# Side-chain substitutions in a minibinder against an ester cyclase

The target is an ester cyclase from Alphaproteobacteria, possibly one domain of a larger protein. Its site is a face of β-strands, where hydrophobic side chains lie among charged ones, bordered by loops and a helix.

Target sequence: MSAETNRQLVETFFNVMWNSWSEEAMREILAADIDFRGSIGLHVTGHDGFRGYMQTIRDAFPDFHNRIDDIIATDDRAVARLTYSGTHQGELLGHAPTGRRIEYAGVALFTMTADRISKVWVLGDLWGLMQQISDGE

Starting binder, 76 residues: MSDRERIELIYLAIEKALEFRGEEPDEFLDYVVDDMDFTAEDLETIEEAFERKRDELPDEVVERMERLLERLRRRS

Here is the predicted structure of the unmutated complex.
């Protein structure tokens, strides 16, 4: 599979699936057995697990946005650097909503299998995020 | 994009991860090492990129990169 195709999968993953909350994009680009670890440190598998993770983020940050800062793609891997932003309007990891704007960084490693994303590990600046929402307690 | 440019961009992603606090960054880096099957040539390229930028990096990031590179050498 080409590096360009894999770059396009990563662009769709963030710009369409996440930024538009697209179930259709999720079903098209993710393997049925997707192994996903997200920027807030939770690990889920499969489309149902991923949908639940997306809902957790959406409940906390209805306006959550992924900005792609950089993408590096190969025949079967990609790395992306991200800036995440949103407004803290719901419970997240035991913290009540603060109403604050948040912004934190992430880096994600993607594995592609059979023209689909099969594994993602997103390392987010969770400590930095928690500092932003914990100050309001 | 050449193989060297690819590895240097991957290095920049690793460097970013090393700026994050907590134990999860170390787990992520272990996964990257295991998953990407780094070769001796890849390691050499990463070491060169690090040496070029060493003086521009925070001391904490330098220390964590040195520990990562040591672990990579032992695995190769």
């Amino acid at each position: 599979m080409s590096a360009e195709t894999n770059r396009q999968l990563v662009e769709t993953f963030f710009n369409v699936m996440w930024n538009s909350w697209s179930e259709e994009a999720m079903r098209e680009i993710l393997a049925a057995d997707i192994d996903f670890r997200g920027s807030i440190g939770l690990h889920v598998t499969g489309h149902d697990g991923f949908r639940g993770y997306m809902q957790t983020i959406r409940d906390a940050f209805p306006d959550f946005h992924n900005r792609i800062d950089d993408i590096i793609a190969t025949d079967d891997r990609a790395v992306a650097r991200l800036t995440y932003s949103g407004t803290h309007q719901g419970e997240l990891l035991g913290h009540a909503p603060t109403g604050r704007r948040i912004e934190y960084a992430g880096v994600a490693l993607f594995t592609m299998t059979a023209d689909r994303i099969s594994k993602v590990w997103v390392l987010g600046d969770l400590w930095g995020l928690m500092q932003q929402i914990s100050d309001g307690e | 994009m050449s193989d060297r440019e690819r590895i240097e961009l991957i290095y920049l992603a690793i460097e970013k991860a090393l700026e994050f606090r907590g134990e999860e960054p170390d787990e992520f880096l272990d996964y990257v090492v295991d998953d990407m099957d780094f070769t001796a040539e890849d390691l050499e390229t990463i070491e060169e990129a690090f040496e070029r930028k060493r003086d521009e990096l925070p001391d904490e990031v330098v220390e964590r990169m040195e520990r990562l590179l040591e672990r990579l050498r032992r695995r190769s």

All structures and binding outcomes here were computed, and none was measured in an assay. The binder met the site mainly through its first two helices and the loop between them. Every substitution was made in the binder, on the best design so far.

## Lys16Thr + Asp35Glu

Lys16, in helix 1, packed against target Arg81, while Asp35, in helix 2, formed a salt bridge with target Arg77. For this variant, predicted affinity rose relative to the start, and both substitutions were carried forward.

Thr16 touched target Arg81 and Val107. Glu35 kept the salt bridge, packed on target Leu109, and hydrogen-bonded to target Thr111 and, through backbone, Arg77. Glutamate's longer reach may have helped, as may removing a positive charge beside Arg81.

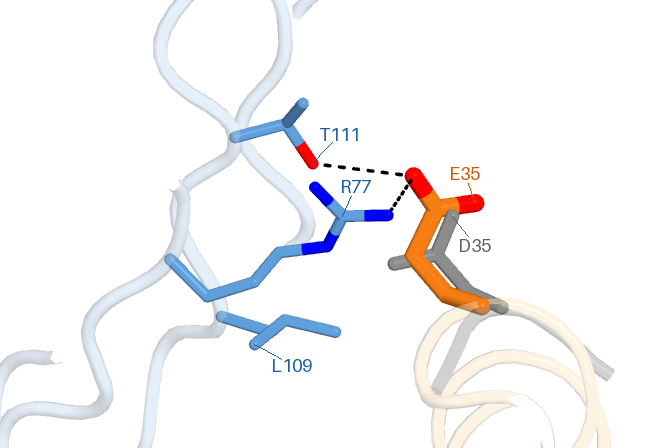
Asp35Glu with target Arg77, Leu109 and Thr111; close-ups show the old side chain in gray, the new in orange and target residues in blue. Throughout, dashed lines are the polar contacts of just the one model drawn; some don't hold up in repeat predictions, and the text doesn't count them.

## Glu23Gly + Tyr31Trp

Both sites lay in helix 2, where Glu23 had no steady contact and Tyr31 rested on target Leu109, Lys119 and Trp121. The prediction was a steep decline from the best design so far.

No reliable pose emerged. Tryptophan may have been too bulky, or glycine may have loosened the helix.

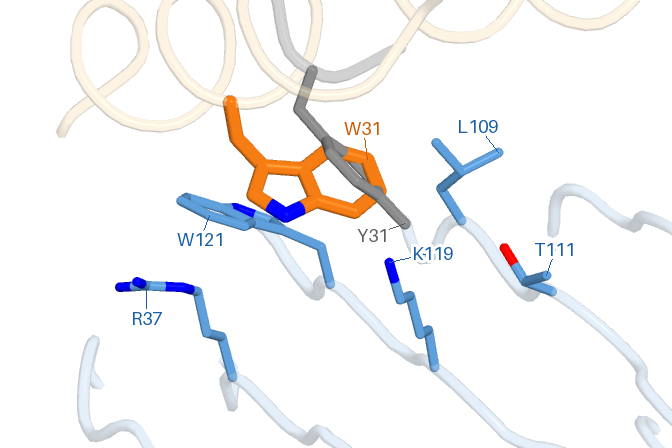
Tyr31Trp with target Arg37, Leu109, Thr111, Lys119 and Trp121.

## Phe28Glu + Glu35Ala

Phe28, in helix 2, covered target Val107, Trp121 and Leu123, and Glu35 engaged target Arg77, Leu109 and Thr111. Modelled target engagement was greatly reduced.

The binder could not be placed with confidence. A carboxylate is costly to bury on a hydrophobic patch, and alanine cannot form a salt bridge, so either change could have been responsible.

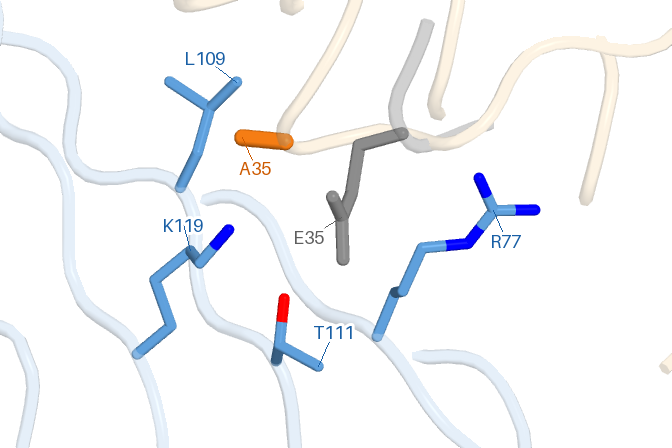
Glu35Ala with target Arg77, Leu109, Thr111 and Lys119.

## Tyr31Gln + Glu35Val

Tyr31 and Glu35, a helical turn apart, shared target Leu109 and reached target Lys119 and Arg77, respectively. Predicted affinity fell sharply.

The complex had no dependable structure. Losing an aromatic ring and a charge together probably undermined this stretch of helix 2.

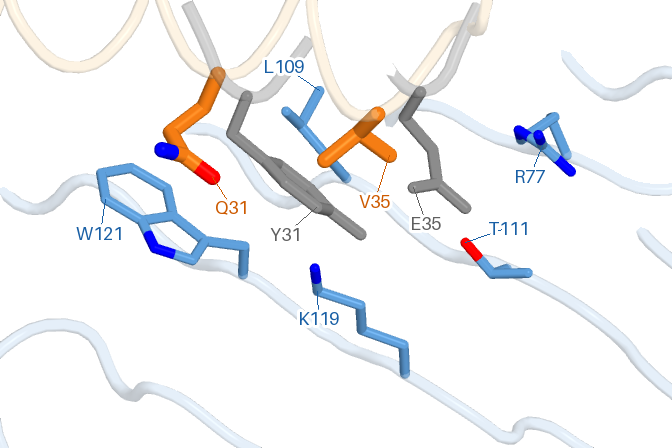
Tyr31Gln and Glu35Val with target Arg77, Leu109, Thr111, Lys119 and Trp121.

## Ala17Phe + Glu27Ile

Ala17, in helix 1, only grazed target Val107 and Leu123, and Glu27, in helix 2, brushed target Arg37 and Trp121. The computed result was a large decline.

The binding mode became uncertain. A light contact need not mean spare room, and phenylalanine may have crowded the interface. Isoleucine also removed a charge near Arg37.

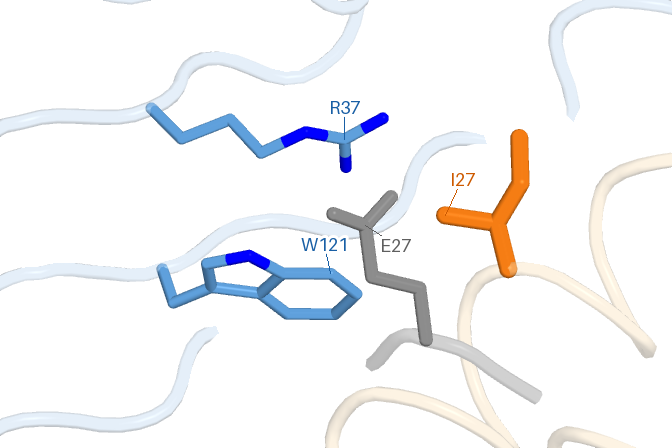
Glu27Ile with target Arg37 and Trp121.

## Phe20Tyr + Glu35Pro

Phe20, in the connecting loop, lay against target Ala105, Gly106, Leu123, Gly124 and Asp125. Glu35 held its salt bridge to target Arg77. Expected engagement was much weaker.

No convincing pose was found. Proline removed the charge and probably distorted helix 2, so tyrosine's extra hydroxyl could not be judged separately.

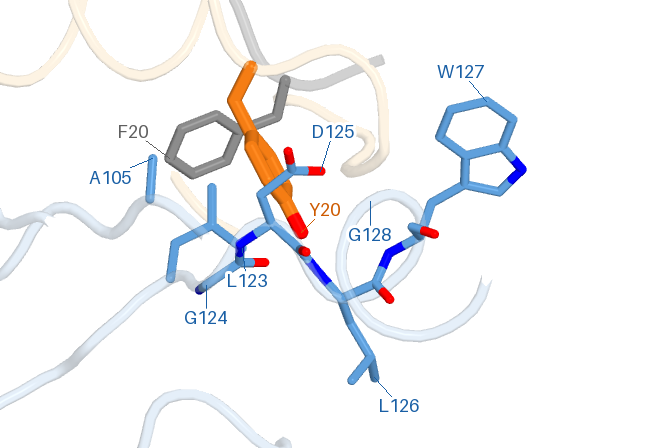
Phe20Tyr, laid onto the earlier design's pose, with target Ala105 and Leu123 through Gly128.

## Glu15Ile + Thr16Asp

In helix 1, Glu15 had no lasting contact, while Thr16 touched target Arg81 and Val107. Predicted affinity dropped far below that of the best design so far.

Ile15 stayed unengaged. Asp16 gained a salt bridge to Arg81 but left Val107, and binder Leu9 lost target Arg77, Ala78 and Val79. The new ion pair apparently did not repay the lost packing.

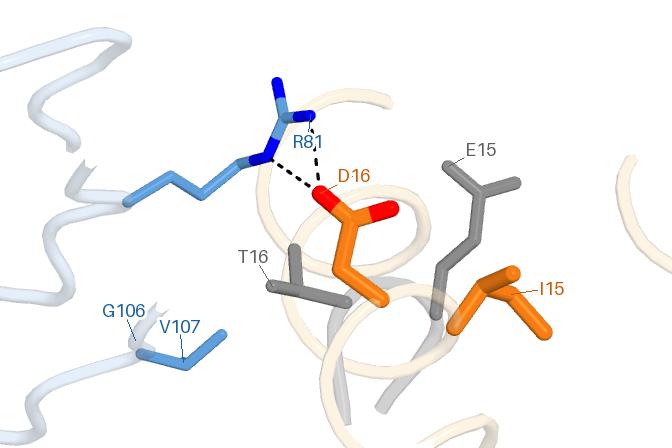
Glu15Ile and Thr16Asp with target Arg81, Gly106 and Val107.

## Leu9Ala + Arg21Leu

Leu9, in helix 1, nestled among target Ile72, Arg77, Ala78 and Val79, and Arg21, in the loop, lay on target Trp127. The modelled outcome was a severe decline.

The binder's position was unresolved. Alanine probably left a hydrophobic gap, while leucine could not offer the cation–π attraction that arginine can have for tryptophan.

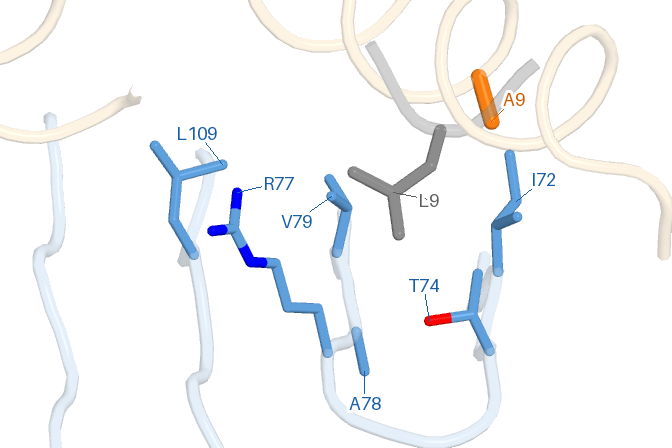
Leu9Ala with target Ile72, Thr74, Arg77, Ala78, Val79 and Leu109.

## Glu19Arg + Tyr31Gly

Glu19, at the end of helix 1, had no steady partner at this stage, whereas Tyr31 packed on target Leu109, Lys119 and Trp121. Computed engagement was greatly reduced.

Arg19 found no partner either. Gly31 scarcely reached Trp121, and binder Leu9 again lost much of its packing. Removing the ring was a likely cause, though arginine may also have been unwelcome near target Arg81.

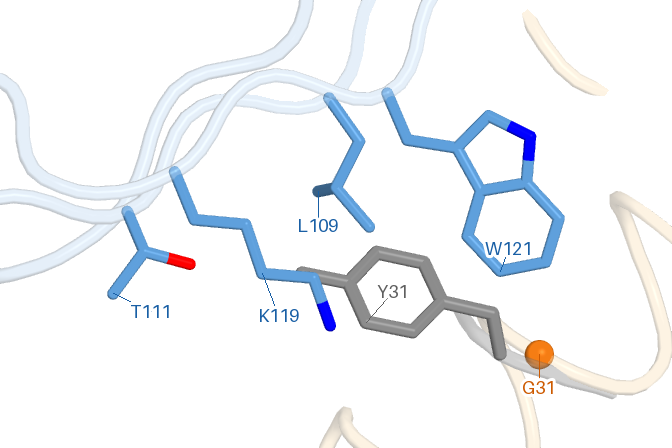
Tyr31Gly with target Leu109, Thr111, Lys119 and Trp121.

## Phe20Leu + Val32Glu

Phe20 covered the patch around target Gly106 and Gly124, and Val32, in helix 2, touched target Leu109. Predicted affinity fell steeply.

No trustworthy complex resulted. Leucine may have matched the glycine-lined surface less well than a flat ring, and glutamate put a charge in place of a hydrophobic contact.

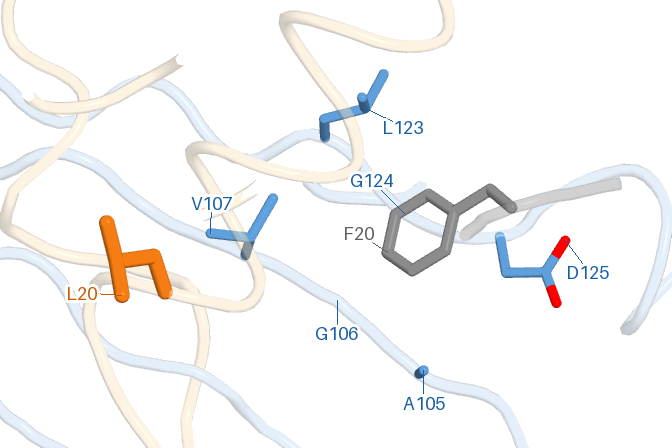
Phe20Leu, laid onto the earlier design's pose, with target Ala105, Gly106, Val107, Leu123, Gly124 and Asp125.

## Asp3Phe + Glu8Lys

Early in helix 1, Asp3 made no steady contact and Glu8 just reached target Ile72. The prediction was an improvement over the best design so far, and both substitutions were kept.

Phe3 remained unengaged, but Lys8 packed on Ile72, and binder Met1 and Glu5 reached target Thr74, although some packing was lost elsewhere. Lysine's long hydrocarbon stem may have suited Ile72, and shedding negative charge may have suited the nearby target aspartates.

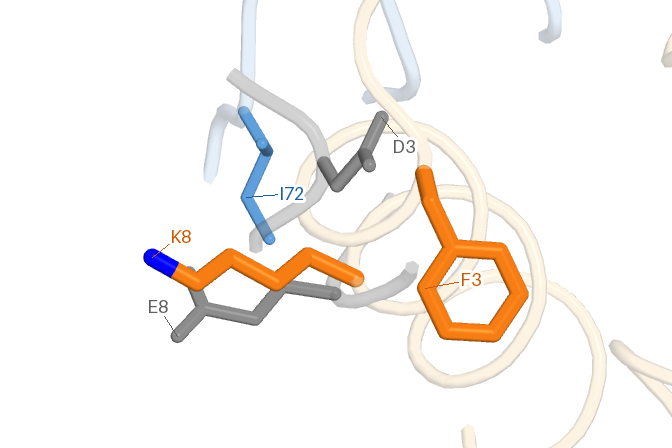
Asp3Phe and Glu8Lys with target Ile72.

## Phe28Tyr + Tyr31His

Phe28 now rested on target Trp121 and Leu123, and Tyr31 on target Leu109, Lys119 and Trp121. Modelled engagement was far weaker.

The pose became unreliable. Both replacements kept a ring but were more polar, suggesting that aromatic character alone was not enough on this patch.

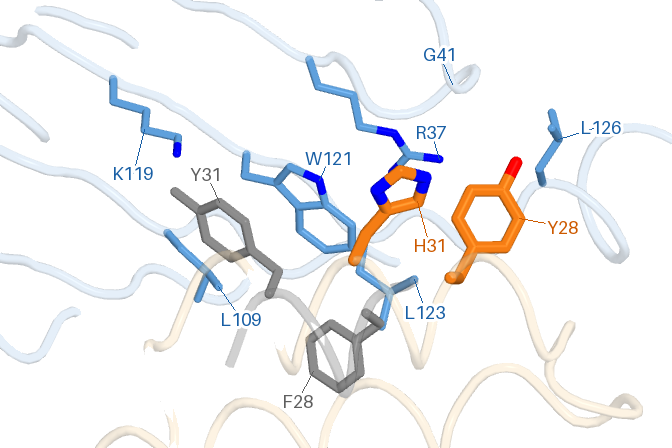
Phe28Tyr and Tyr31His with target Arg37, Gly41, Leu109, Lys119, Trp121, Leu123 and Leu126.

## Glu5Ser + Glu35Trp

Glu5, in helix 1, packed on target Thr74. Glu35 now paired its charge with target Lys119 while keeping the backbone hydrogen bond to target Arg77. Predicted affinity fell, though not drastically.

Ser5 barely reached Thr74. Trp35 kept the backbone bond, hydrogen-bonded to target Thr111 and spread over target Arg77, Ala78, Val79 and Leu109. That packing may have partly offset the missing salt bridge.

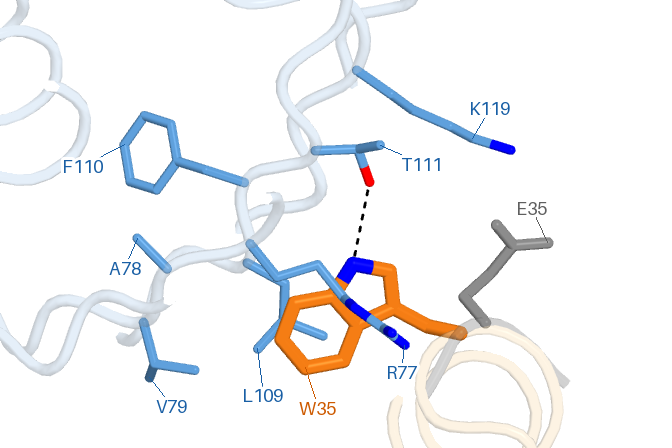
Glu35Trp with target Arg77, Ala78, Val79, Leu109, Phe110, Thr111 and Lys119.

## Glu23Pro + Ala49Leu

Neither Glu23, at the start of helix 2, nor Ala49, in helix 3, had a steady target contact. The computed outcome was an improvement, and both substitutions were carried forward.

Neither new residue engaged the target, so direct contacts did not explain the gain. Proline often suits a helix's first turn, and leucine may have steadied the fold. Elsewhere, binder Thr16 gained a hydrogen bond to target Arg81, and binder Ala13 and Phe28 regained target Val79 and Val107, respectively, while some contacts near the binder's N-terminus lapsed.

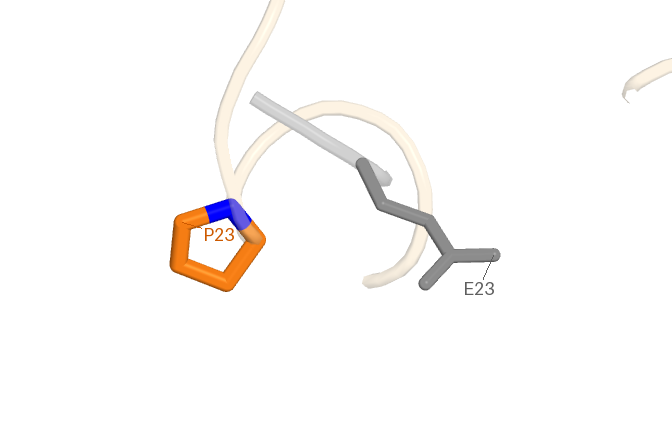
Glu23Pro, with the old binder laid onto the new pose and no target residue close enough to draw.

## Glu19Gln + Phe28Met

Glu19 by now formed a salt bridge with target Arg81, and Phe28 packed on target Val107, Trp121 and Leu123. Expected engagement was greatly reduced relative to the best design so far.

Gln19 had no steady contact, and binder Thr16 lost its hydrogen bond to Arg81. Met28 traded Val107 for target Leu109. Both the lost charge and the exchange of a rigid ring for a flexible chain may have mattered.

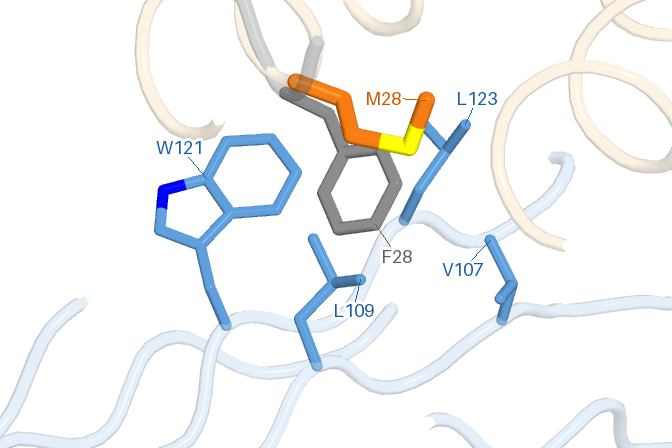
Phe28Met with target Val107, Leu109, Trp121 and Leu123.

## Glu19Ser + Val32Ala

Glu19 paired with target Arg81, and Val32 leaned on target Leu109. Predicted affinity fell sharply.

Ser19 made no steady contact, Ala32 only skimmed Leu109, and the hydrogen bond from binder Thr16 vanished again. Its loss in both variants that neutralized Glu19 suggested that the glutamate helped position Arg81.

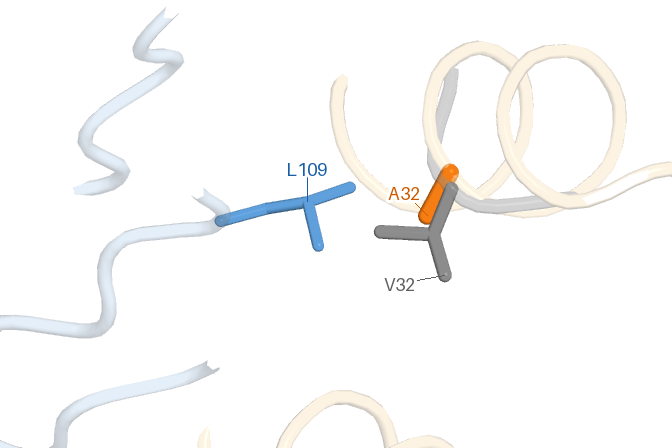
Val32Ala with target Leu109.

## The resulting design

The best design overall carried Asp3Phe + Glu8Lys + Lys16Thr + Glu23Pro + Asp35Glu + Ala49Leu. It was predicted to bind far better than the start, with a confidently modelled interface.

Final sequence: MSFRERIKLIYLAIETALEFRGPEPDEFLDYVVDEMDFTAEDLETIEELFERKRDELPDEVVERMERLLERLRRRS

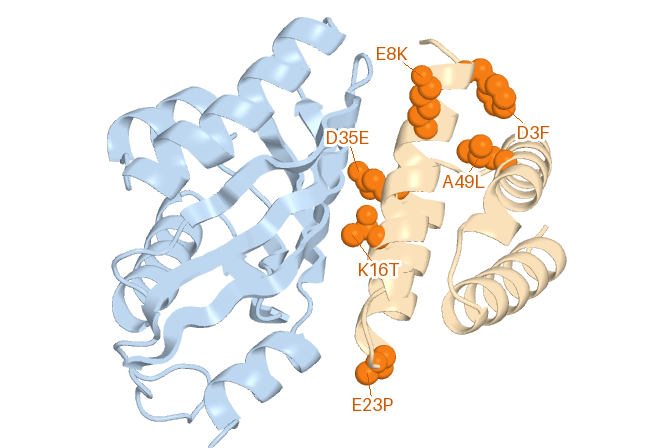
The whole final complex, with the target pale blue, the binder pale orange and side chains that differ from the start as orange spheres.

## What this target wants from a binder

Substitutions always came in pairs, so single-position preferences remain inferences. The predictions favored hydrophobic cover for the strands: binder Leu9 on target Ile72 and Val79, Phe20 over target Gly106 and Gly124, Phe28 on target Val107, Trp121 and Leu123, and Tyr31 and Val32 on target Leu109. At the edges, they favored binder Lys8 along target Ile72 and Arg21 on target Trp127.

They also favored polar partners for the target's basic residues: threonine at binder position 16 and glutamate at 19 for Arg81, and glutamate at 35 beside Arg77, Thr111 and Lys119. Proline at 23 and leucine at 49 were favored together without steady target contact.

The predictions argued against shrinking or adding polarity to the hydrophobic anchors, adding bulk at binder positions 17 or 31, removing the acids at 19 or 35, and trading packing for a salt bridge at 16.